# Shaping an antibody against a MazG catalytic core domain

How does an antibody grip a surface where oily side chains lie among charged and polar ones? Burying the oily groups is favorable, but stripping water from their neighbors has a cost unless new partners replace it. That is the problem at this helix-and-loop site on the NTP pyrophosphohydrolase MazG putative catalytic core domain-containing protein from Pseudomonadota.

Target sequence: MTDPKFIELIEAATKEAEKAMLKFPQPNYVLLKIAEEAGEVVKEGVHCSEGRGDYKNLKTEITQVIAMLYRLHQEGDQTIGLEPIKNF

Starting antibody Fv: VH: EVQLVQSGAEVKKPGESLKISCQAFGYTSEYHIDEWIRQMPGQGLEWIGLITPLLSLTNYNENFKGQATLSADKSSSTAYLQWSSLKASDTAMYFCARDEADDRYGPVFQYWGQGTMVTVSS VL: DVVMTQTPLSLPVTPGEPASISCTSGQSVQSKYGNNFLHWYLQKPGQSPKLLIYKASNRDSGVPDRFSGSGSGTDFTLKISRVEAEDVGVYFCSQSIKPPRTFGQGTKLEIK

Predicted complex (target, then binder):
């Protein structure tokens, strides 16, 4: 029942998250960065609905939100002492 | 660059409460973190806690839970530290500090306010 | 809590000579990917602290190159290659690997 295109997006997001964990290791502002990436999705989505956006950019922003959620799952947010979600 | 301006010095009696402000000026990330640190006379630095104004998420030093309360007003770019039931031992310089959530730096006190001297005496 | 210990606590220096300050943490401040979340601040007389070195060895913008930081894990050093009169103040190390954020006791650098 899962759309293969969405599975590809999740796989891409996982790869992006693993790169980010190496480049910007914890402690890092994972919860705040989730909010930031969600805001970029909203911004680009509005631009697209107005005919001045780019759906490739919107897809990229969606991928980045998923990457940060994966990172929250794997590492938590050590700036506030939030444990990896996968442990629960 | 961010400038943090704190409210003026205060003289208090034991048992009174405190509310000091820290207003930010200049270009800043909306995803910043505001932190509070105190320095007792002639002594070192002690972390009180942090607030993320966007999320209203707080994290306190366990030593100050129940005494310190952090809040923020996003519309005025102002963070607040409240302290209940002051004791003479709470006499200190109180600093706000700003972390712009820059991935290059990681968690760090990038900018500091000028400090607010709070004197608690009978 | 991660306990931070600085030595010396008092550091009189003749202008033009080097200075060295040690900071030791009770637990590793190194992330599993190798970054050291140990920072140095300078509080000049009558001023608030100011960021000097972040993540053990990176100078903040505008910090003179006579300041250098080194170390990893639990043992860190701040060096000043040639002390100038403007370097007077209290130096603090601080960790941000996990809350609560903690500081060393401070090292008061003075010109003798």
């Amino acid at each position: 029942m899962t759309d293969p295109k969405f599975i590809e997006l999740i796989e891409a997001a996982t790869k992006e998250a693993e790169k980010a964990m190496l480049k910007f290791p914890q402690p890092n502002y994972v919860l705040l960065k989730i909010a930031e990436e969600a805001g970029e999705v909203v911004k680009e989505g509005v631009h697209c609905s107005e005919g001045r956006g780019d759906y490739k950019n919107l897809k990229t922003e969606i991928t980045q939100v998923i990457a940060m959620l994966y990172r929250l799952h794997q590492e938590g947010d050590q700036t506030i002492g939030l444990e990896p979600i996968k442990n629960f | 660059e961010v400038q943090l301006v704190q409210s003026g010095a205060e003289v208090k009696k034991p048992g009174e409460s405190l509310k000091i402000s820290c207003q930010a000026f200049g270009y800043t990330s909306e995803y910043h973190i505001d932190e509070w640190i105190r320095q007792m006379p002639g002594q070192g630095l002690e972390w009180i806690g942090l607030i993320t104004p966007l999320l209203s998420l707080t994290n306190y030093n366990e030593n100050f839970k129940g005494q310190a309360t952090l809040s923020a007003d996003k519309s005025s770019s102002t963070a607040y530290l409240q302290w209940s039931s002051l004791k003479a031992s709470d006499t200190a310089m109180y600093f706000c500090a700003r972390d712009e959530a820059d991935d290059r730096y990681g968690p760090v006190f990038q900018y500091w306010g000028q400090g607010t001297m709070v004197t608690v005496s009978s | 809590d991660v306990v931070m210990t600085q030595t010396p606590l008092s550091l009189p220096v003749t202008p033009g000579e080097p200075a060295s300050i040690s900071c030791t943490s009770g637990q590793s401040v190194q992330s599993k990917y190798g970054n050291n979340f140990l920072h140095w601040y300078l509080q000049k007389p009558g001023q608030s602290p100011k960021l000097l070195i972040y993540k053990a060895s990176n100078r903040d913008s505008g910090v003179p190159d006579r300041f250098s930081g080194s170390g990893s894990g639990t043992d860190f050093t701040l060096k000043i290659s040639r002390v100038e009169a403007e370097d007077v103040g209290v130096y603090f190390c601080s960790q941000s690997i996990k809350p609560p954020r903690t500081f060393g006791q401070g090292t008061k650098l003075e010109i003798k």

All structures and binding effects here are computed, not measured. Numbering runs sequentially along each chain, and VH and VL mark the antibody's heavy and light variable domains, whose binding loops are the CDRs. Each round is compared with the current lead, the best design so far. Initially that is the starting Fv, which has no reliably modelled position on the target.

## Round 1

What does VH Asn59→Ile + VL Pro99→Trp do?

Prediction: A loss, so the starting design stays. These mutations add hydrophobic bulk to CDR-H2 and CDR-L3, but neither design is placed reliably enough for contacts to explain the result.

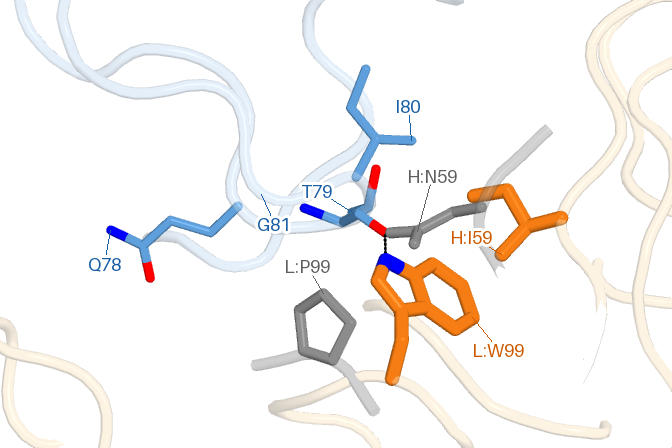
VH Asn59→Ile + VL Pro99→Trp near target Gln78, Thr79, Ile80 and Gly81, with old side chains gray, new ones orange and target residues blue. These views use one predicted model apiece and draw its polar contacts as dashes; some don't hold up in repeat predictions, and the text doesn't count them.

## Round 2

How does VH Ala101→Pro fare?

Prediction: Essentially no change, and the mutation is not kept. Proline restricts the CDR-H3 backbone, but the antibody's placement remains uncertain with either residue.

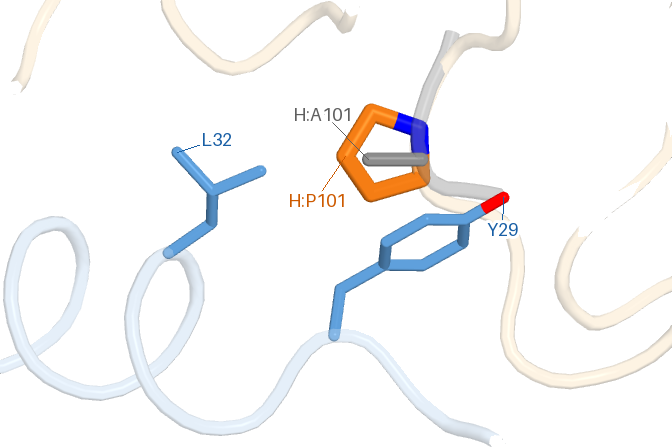
VH Ala101→Pro beside target Tyr29 and Leu32.

## Round 3

What follows from VH Ile33→Asp + VH Asp103→Leu?

Prediction: The pair brings a loss and is dropped. CDR-H1 acquires a negative charge while CDR-H3 sheds one. With no dependable model of either complex, the cause stays open.

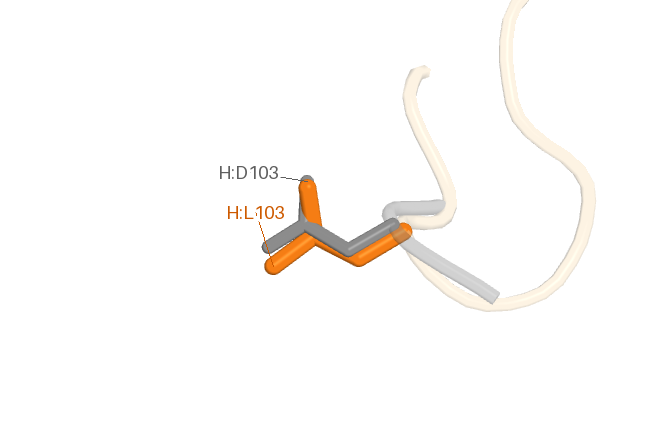
VH Asp103→Leu, with the old binder laid onto the new pose and no target residue close enough to draw.

## Round 4

What happens with VH Leu57→Phe?

Prediction: A gain, making this the current lead. The antibody now takes a credible position, with this CDR-H2 phenylalanine against target Ile80. A broad, rigid ring plausibly covers that hydrophobic side chain better than leucine does.

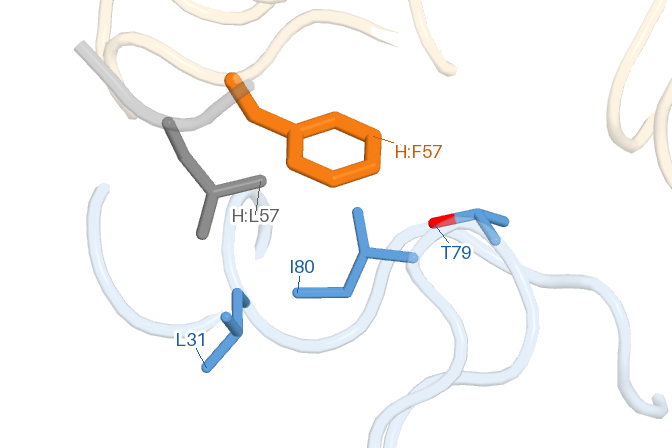
VH Leu57→Phe with target Leu31, Thr79 and Ile80.

## Round 5

How does the current lead respond to VH Ala101→Leu?

Prediction: With a large loss, so alanine stays. Alanine rests against target Tyr29 while its backbone hydrogen-bonds to target Lys33. With leucine, the complex is no longer well defined, suggesting too little room for a long, branched side chain.

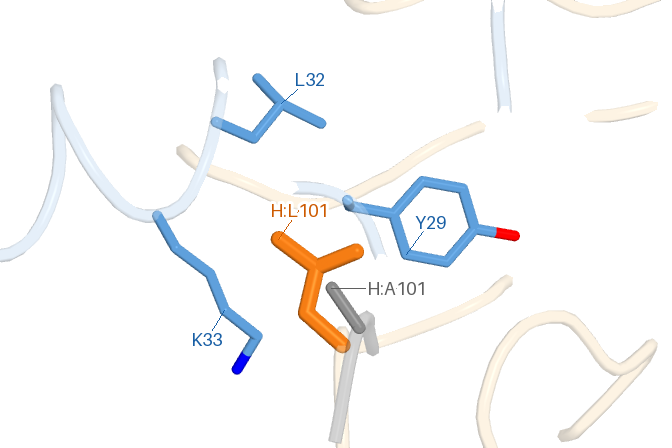
VH Ala101→Leu among target Tyr29, Leu32 and Lys33.

## Round 6

What does VH Asp103→Leu do alone?

Prediction: It yields a gain and is carried forward. Aspartate touches target Phe24 and hydrogen-bonds to target Asn28. Leucine lies against target Phe24, Asn28 and Lys33, and bonds to Asn28 through its backbone. Elsewhere, VH Tyr31 meets target Leu32, and VH Arg104 meets target Phe24.

Leucine seems to add nonpolar contact while the backbone satisfies the polar partner. The loss in round 3 may therefore reflect the accompanying mutation or the different background.

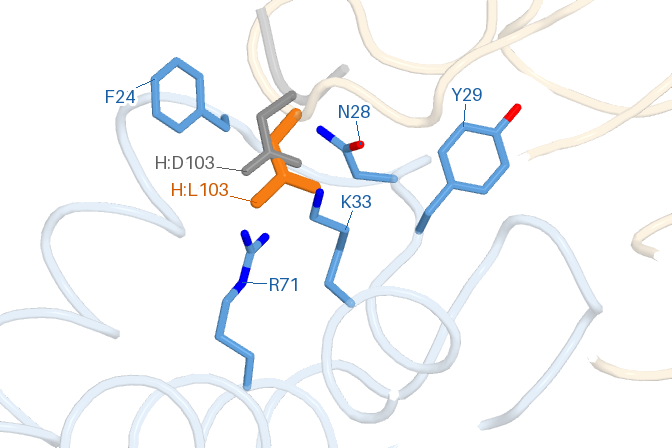
VH Asp103→Leu amid target Phe24, Asn28, Tyr29, Lys33 and Arg71.

## Round 7

What comes of VH Leu55→Gly + VL Ser31→Asn?

Prediction: A large loss, and neither is kept. Beforehand, VH Leu55 grazes target Leu31 and Leu32, and VL Ser31 hydrogen-bonds to the backbone of target Gln26. Afterward, the antibody cannot be placed with confidence. Glycine may loosen CDR-H2, or asparagine may fit poorly in CDR-L1; the effects cannot be separated.

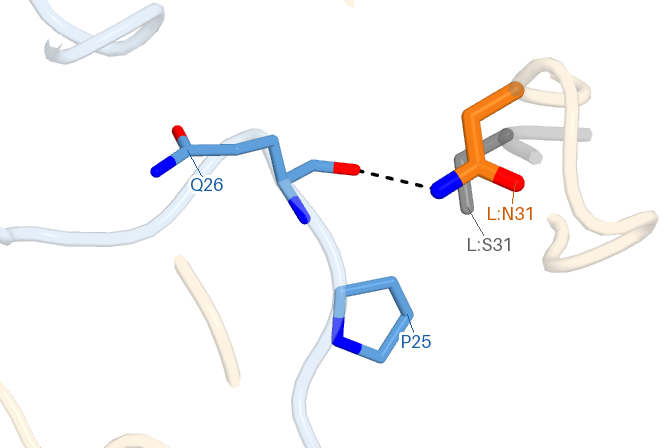
VL Ser31→Asn near target Pro25 and Gln26.

## Round 8

Where does VH Glu30→Pro + VH Leu103→Asp take the design?

Prediction: To a large loss, so the current lead stands. VH position 30 makes no lasting target contact either way. Aspartate at VH 103 keeps target Phe24 but gives up Asn28 and Lys33. This agrees with round 6, although the proline may also contribute.

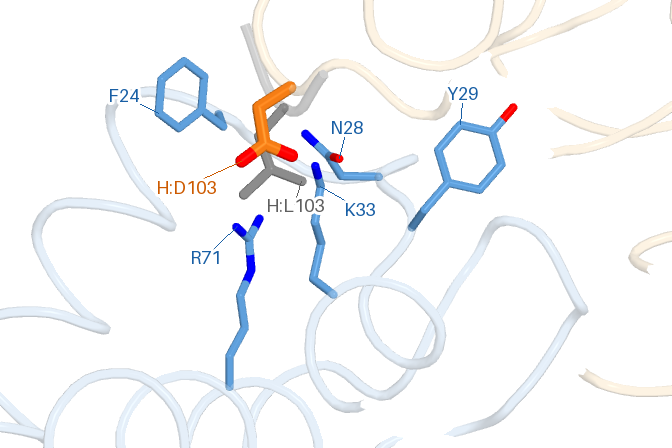
VH Leu103→Asp amid target Phe24, Asn28, Tyr29, Lys33 and Arg71.

## Round 9

What is the effect of VH Ile33→Ser + VL Asn35→Val?

Prediction: A gain, and both join the current lead. VH Ile33 presses on target Tyr29 and Leu32, whereas serine only brushes Tyr29. In CDR-L1, valine contacts target Pro25 just as asparagine does. VH Leu103 trades target Phe24 for Met68, VL Ser31 picks up target Pro25, and VH Tyr31 leaves target Leu32.

Valine may better match proline's nonpolar ring, or serine may relieve crowding, but neither can be credited alone.

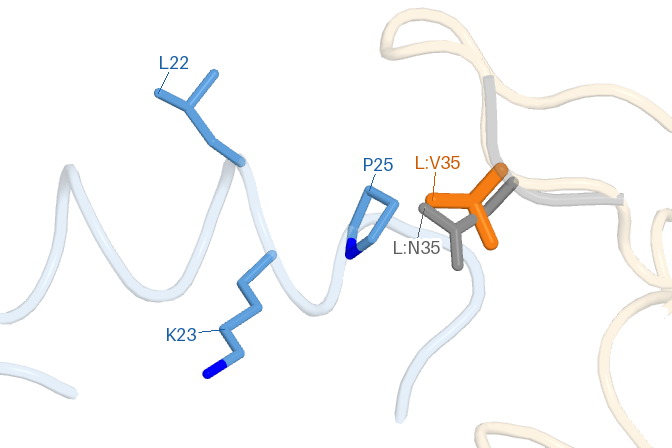
VL Asn35→Val beside target Leu22, Lys23 and Pro25.

## Round 10

How does VH Ala101→Leu fare in this background?

Prediction: Again the loss is large, and alanine remains. Its contact with target Tyr29 gives way to an unsettled complex, strengthening the inference that space here is tight.

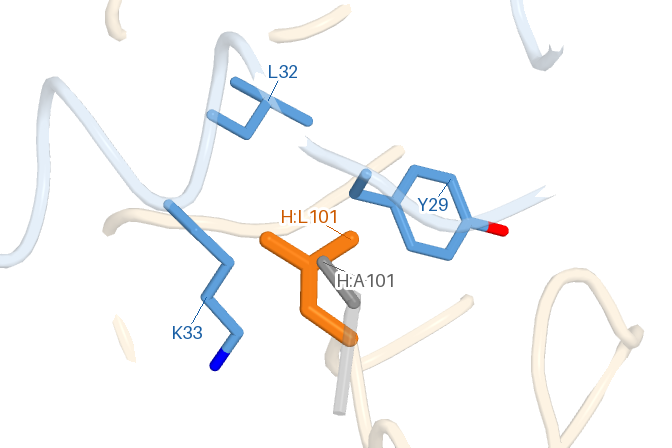
VH Ala101→Leu with target Tyr29, Leu32 and Lys33.

## Round 11

What does VH Leu54→Val do?

Prediction: The result is about even, and the current lead is retained. Both CDR-H2 side chains reach target Leu32, and VH Tyr31 regains contact with it too. Either aliphatic residue appears adequate.

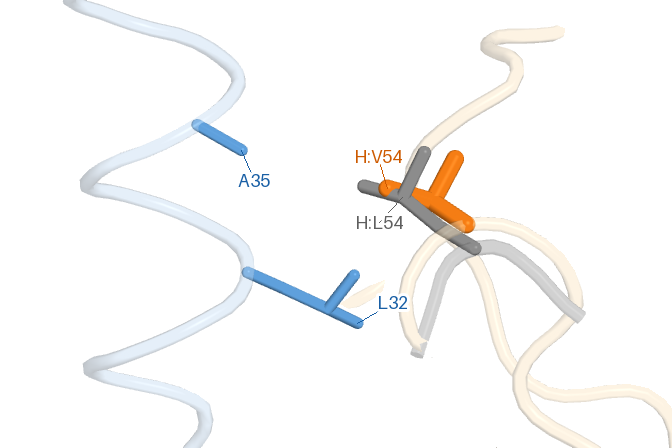
VH Leu54→Val near target Leu32 and Ala35.

## Round 12

What happens with VH Phe57→Leu?

Prediction: A large loss keeps phenylalanine in place. Leucine still touches target Ile80, so that contact alone does not explain the difference. Elsewhere, VH Leu103 swaps target Met68 for Phe24, VL Ser31 loses target Pro25, and VH Ser33 settles against target Tyr29. The ring may help position the wider interface.

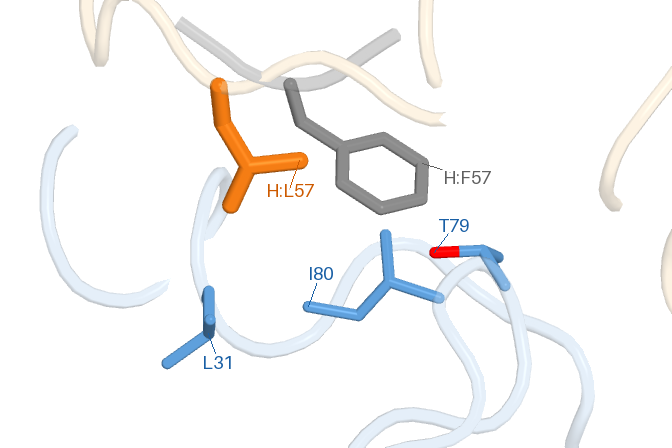
VH Phe57→Leu with target Leu31, Thr79 and Ile80.

## Round 13

What follows from VH Glu35→Tyr + VH Arg104→Ser?

Prediction: Little changes, and the pair is left behind. Tyrosine hydrogen-bonds to target Tyr29, which glutamate only skims, while serine preserves arginine's contact with target Phe24. A new hydrogen bond need not help, since it replaces bonds to water; the mutations might also offset each other.

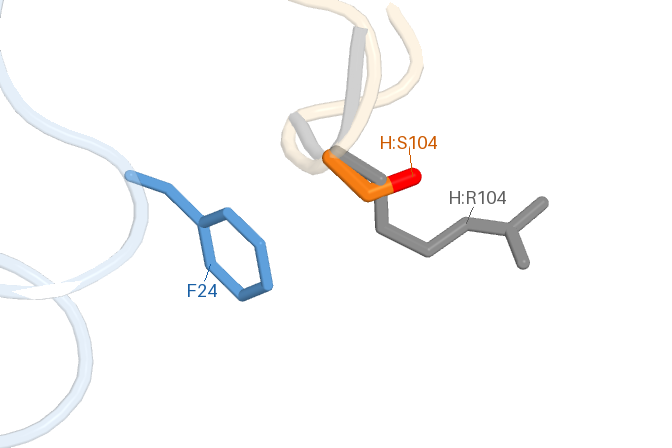
VH Arg104→Ser beside target Phe24.

## Round 14

How does the current lead respond to VH Asp99→Trp?

Prediction: It suffers a loss, so aspartate stays. Both CDR-H3 residues lie against target Tyr29, but only aspartate hydrogen-bonds to it. The missing bond, the added bulk or both could be responsible.

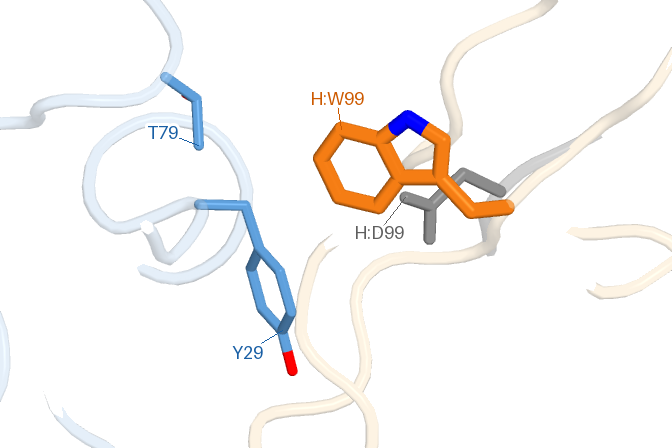
VH Asp99→Trp near target Tyr29 and Thr79.

## Round 15

What comes of VL Lys55→Glu?

Prediction: A loss, and lysine is retained. This CDR-L2 lysine lightly touches target Lys23 and Phe24. Glutamate might be expected to attract target Lys23, yet it forms no persistent contact, although VH Ser33 closes against target Tyr29. Opposite charges do not guarantee a salt bridge, and these contacts leave the loss largely unexplained.

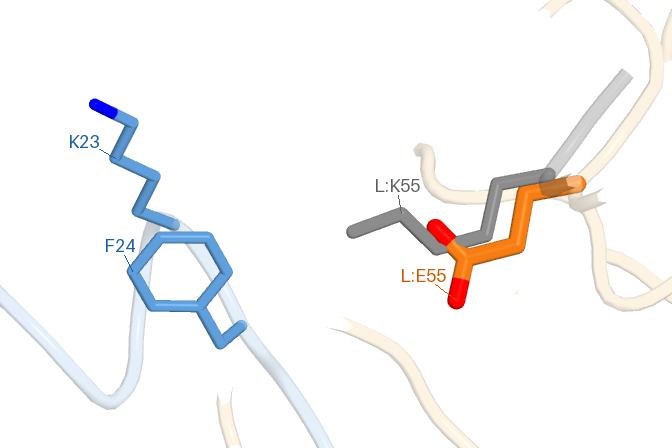
VL Lys55→Glu with target Lys23 and Phe24.

## Round 16

What is the effect of VH Asp99→Trp + VH Leu103→Asn?

Prediction: The loss is large, and both are discarded. Tryptophan touches target Tyr29 and Leu32 but lacks aspartate's hydrogen bond. Asparagine contacts only target Phe24, giving up leucine's packing with target Asn28, Tyr29, Lys33 and Met68 and its backbone bond to Asn28.

VH Tyr31 reaches target Leu32, and the VH Gly106 backbone bonds to target Tyr29, apparently without compensating. Comparison with round 14 suggests that replacing leucine deepens the loss.

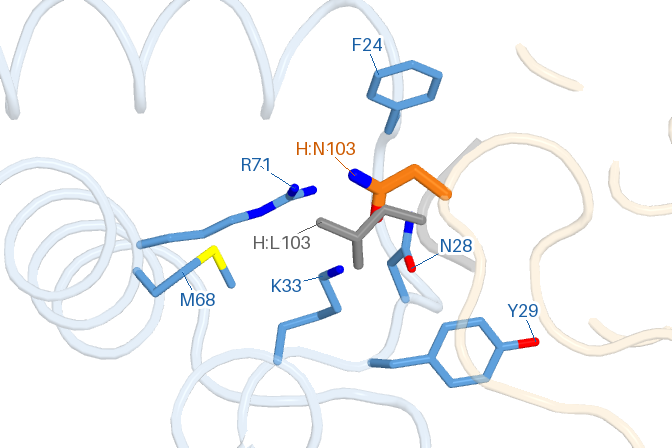
VH Leu103→Asn amid target Phe24, Asn28, Tyr29, Lys33, Met68 and Arg71.

## Round 17

What does VH Thr52→Val + VH Asp99→Ser do?

Prediction: Together they give a gain and are kept. Valine maintains threonine's contact with target Leu32, and serine preserves both the packing and the hydrogen bond with target Tyr29. VH Tyr31 and VH Ala101 now meet target Leu32, while VH Ser33 rests on target Tyr29.

Removing a hydroxyl beside leucine and a charge beside tyrosine may make burial cheaper, though neither mutation is tested alone.

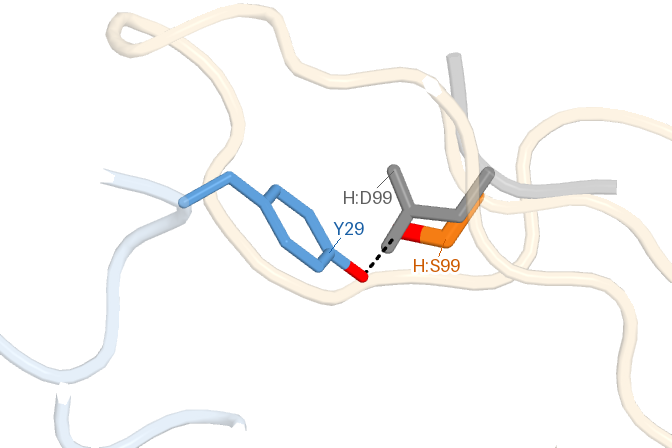
VH Asp99→Ser beside target Tyr29.

## The resulting design

Round 17 supplies the best design overall, a large predicted gain over the start, with a confidently modelled interface. It carries VH Ile33→Ser + VH Thr52→Val + VH Leu57→Phe + VH Asp99→Ser + VH Asp103→Leu + VL Asn35→Val.

Final sequence: VH: EVQLVQSGAEVKKPGESLKISCQAFGYTSEYHSDEWIRQMPGQGLEWIGLIVPLLSFTNYNENFKGQATLSADKSSSTAYLQWSSLKASDTAMYFCARSEADLRYGPVFQYWGQGTMVTVSS VL: DVVMTQTPLSLPVTPGEPASISCTSGQSVQSKYGVNFLHWYLQKPGQSPKLLIYKASNRDSGVPDRFSGSGSGTDFTLKISRVEAEDVGVYFCSQSIKPPRTFGQGTKLEIK

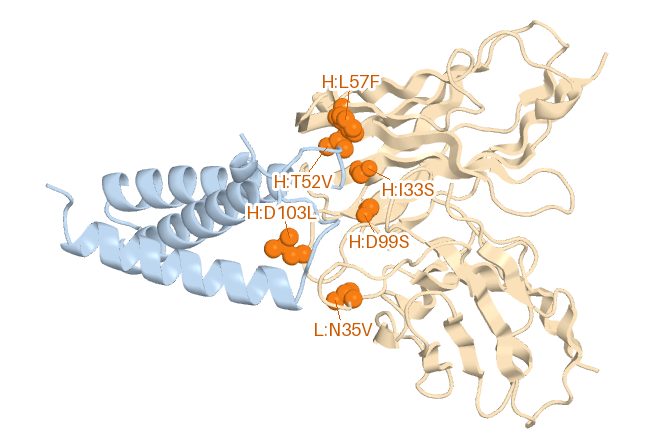
The whole final complex, with the target pale blue, the binder pale orange and side chains that differ from the start as orange spheres.

## What this target wants

The predictions favor hydrophobic coverage with well-placed hydrogen bonds. The clearest preferences are an aromatic ring at VH 57 against target Ile80, and leucine at VH 103 against target Phe24, Lys33 and Met68, its backbone bonded to target Asn28.

Around target Tyr29, they favor small residues: alanine at VH 101 and, on evidence from paired mutations, serine at VH 33 and a hydrogen-bonding serine at VH 99. Target Leu32 is covered by VH Tyr31 and aliphatic residues at VH 52, 54 and 55. VL Ser31, Tyr33 and Val35 surround target Pro25, while VL Phe37, VL Ile97 and VH Pro107 offer nonpolar surfaces to target Pro27.

The predictions disfavor bulky replacements at VH 99 or 101, aspartate or asparagine at VH 103, leucine at VH 57, and charge reversal at VL 55.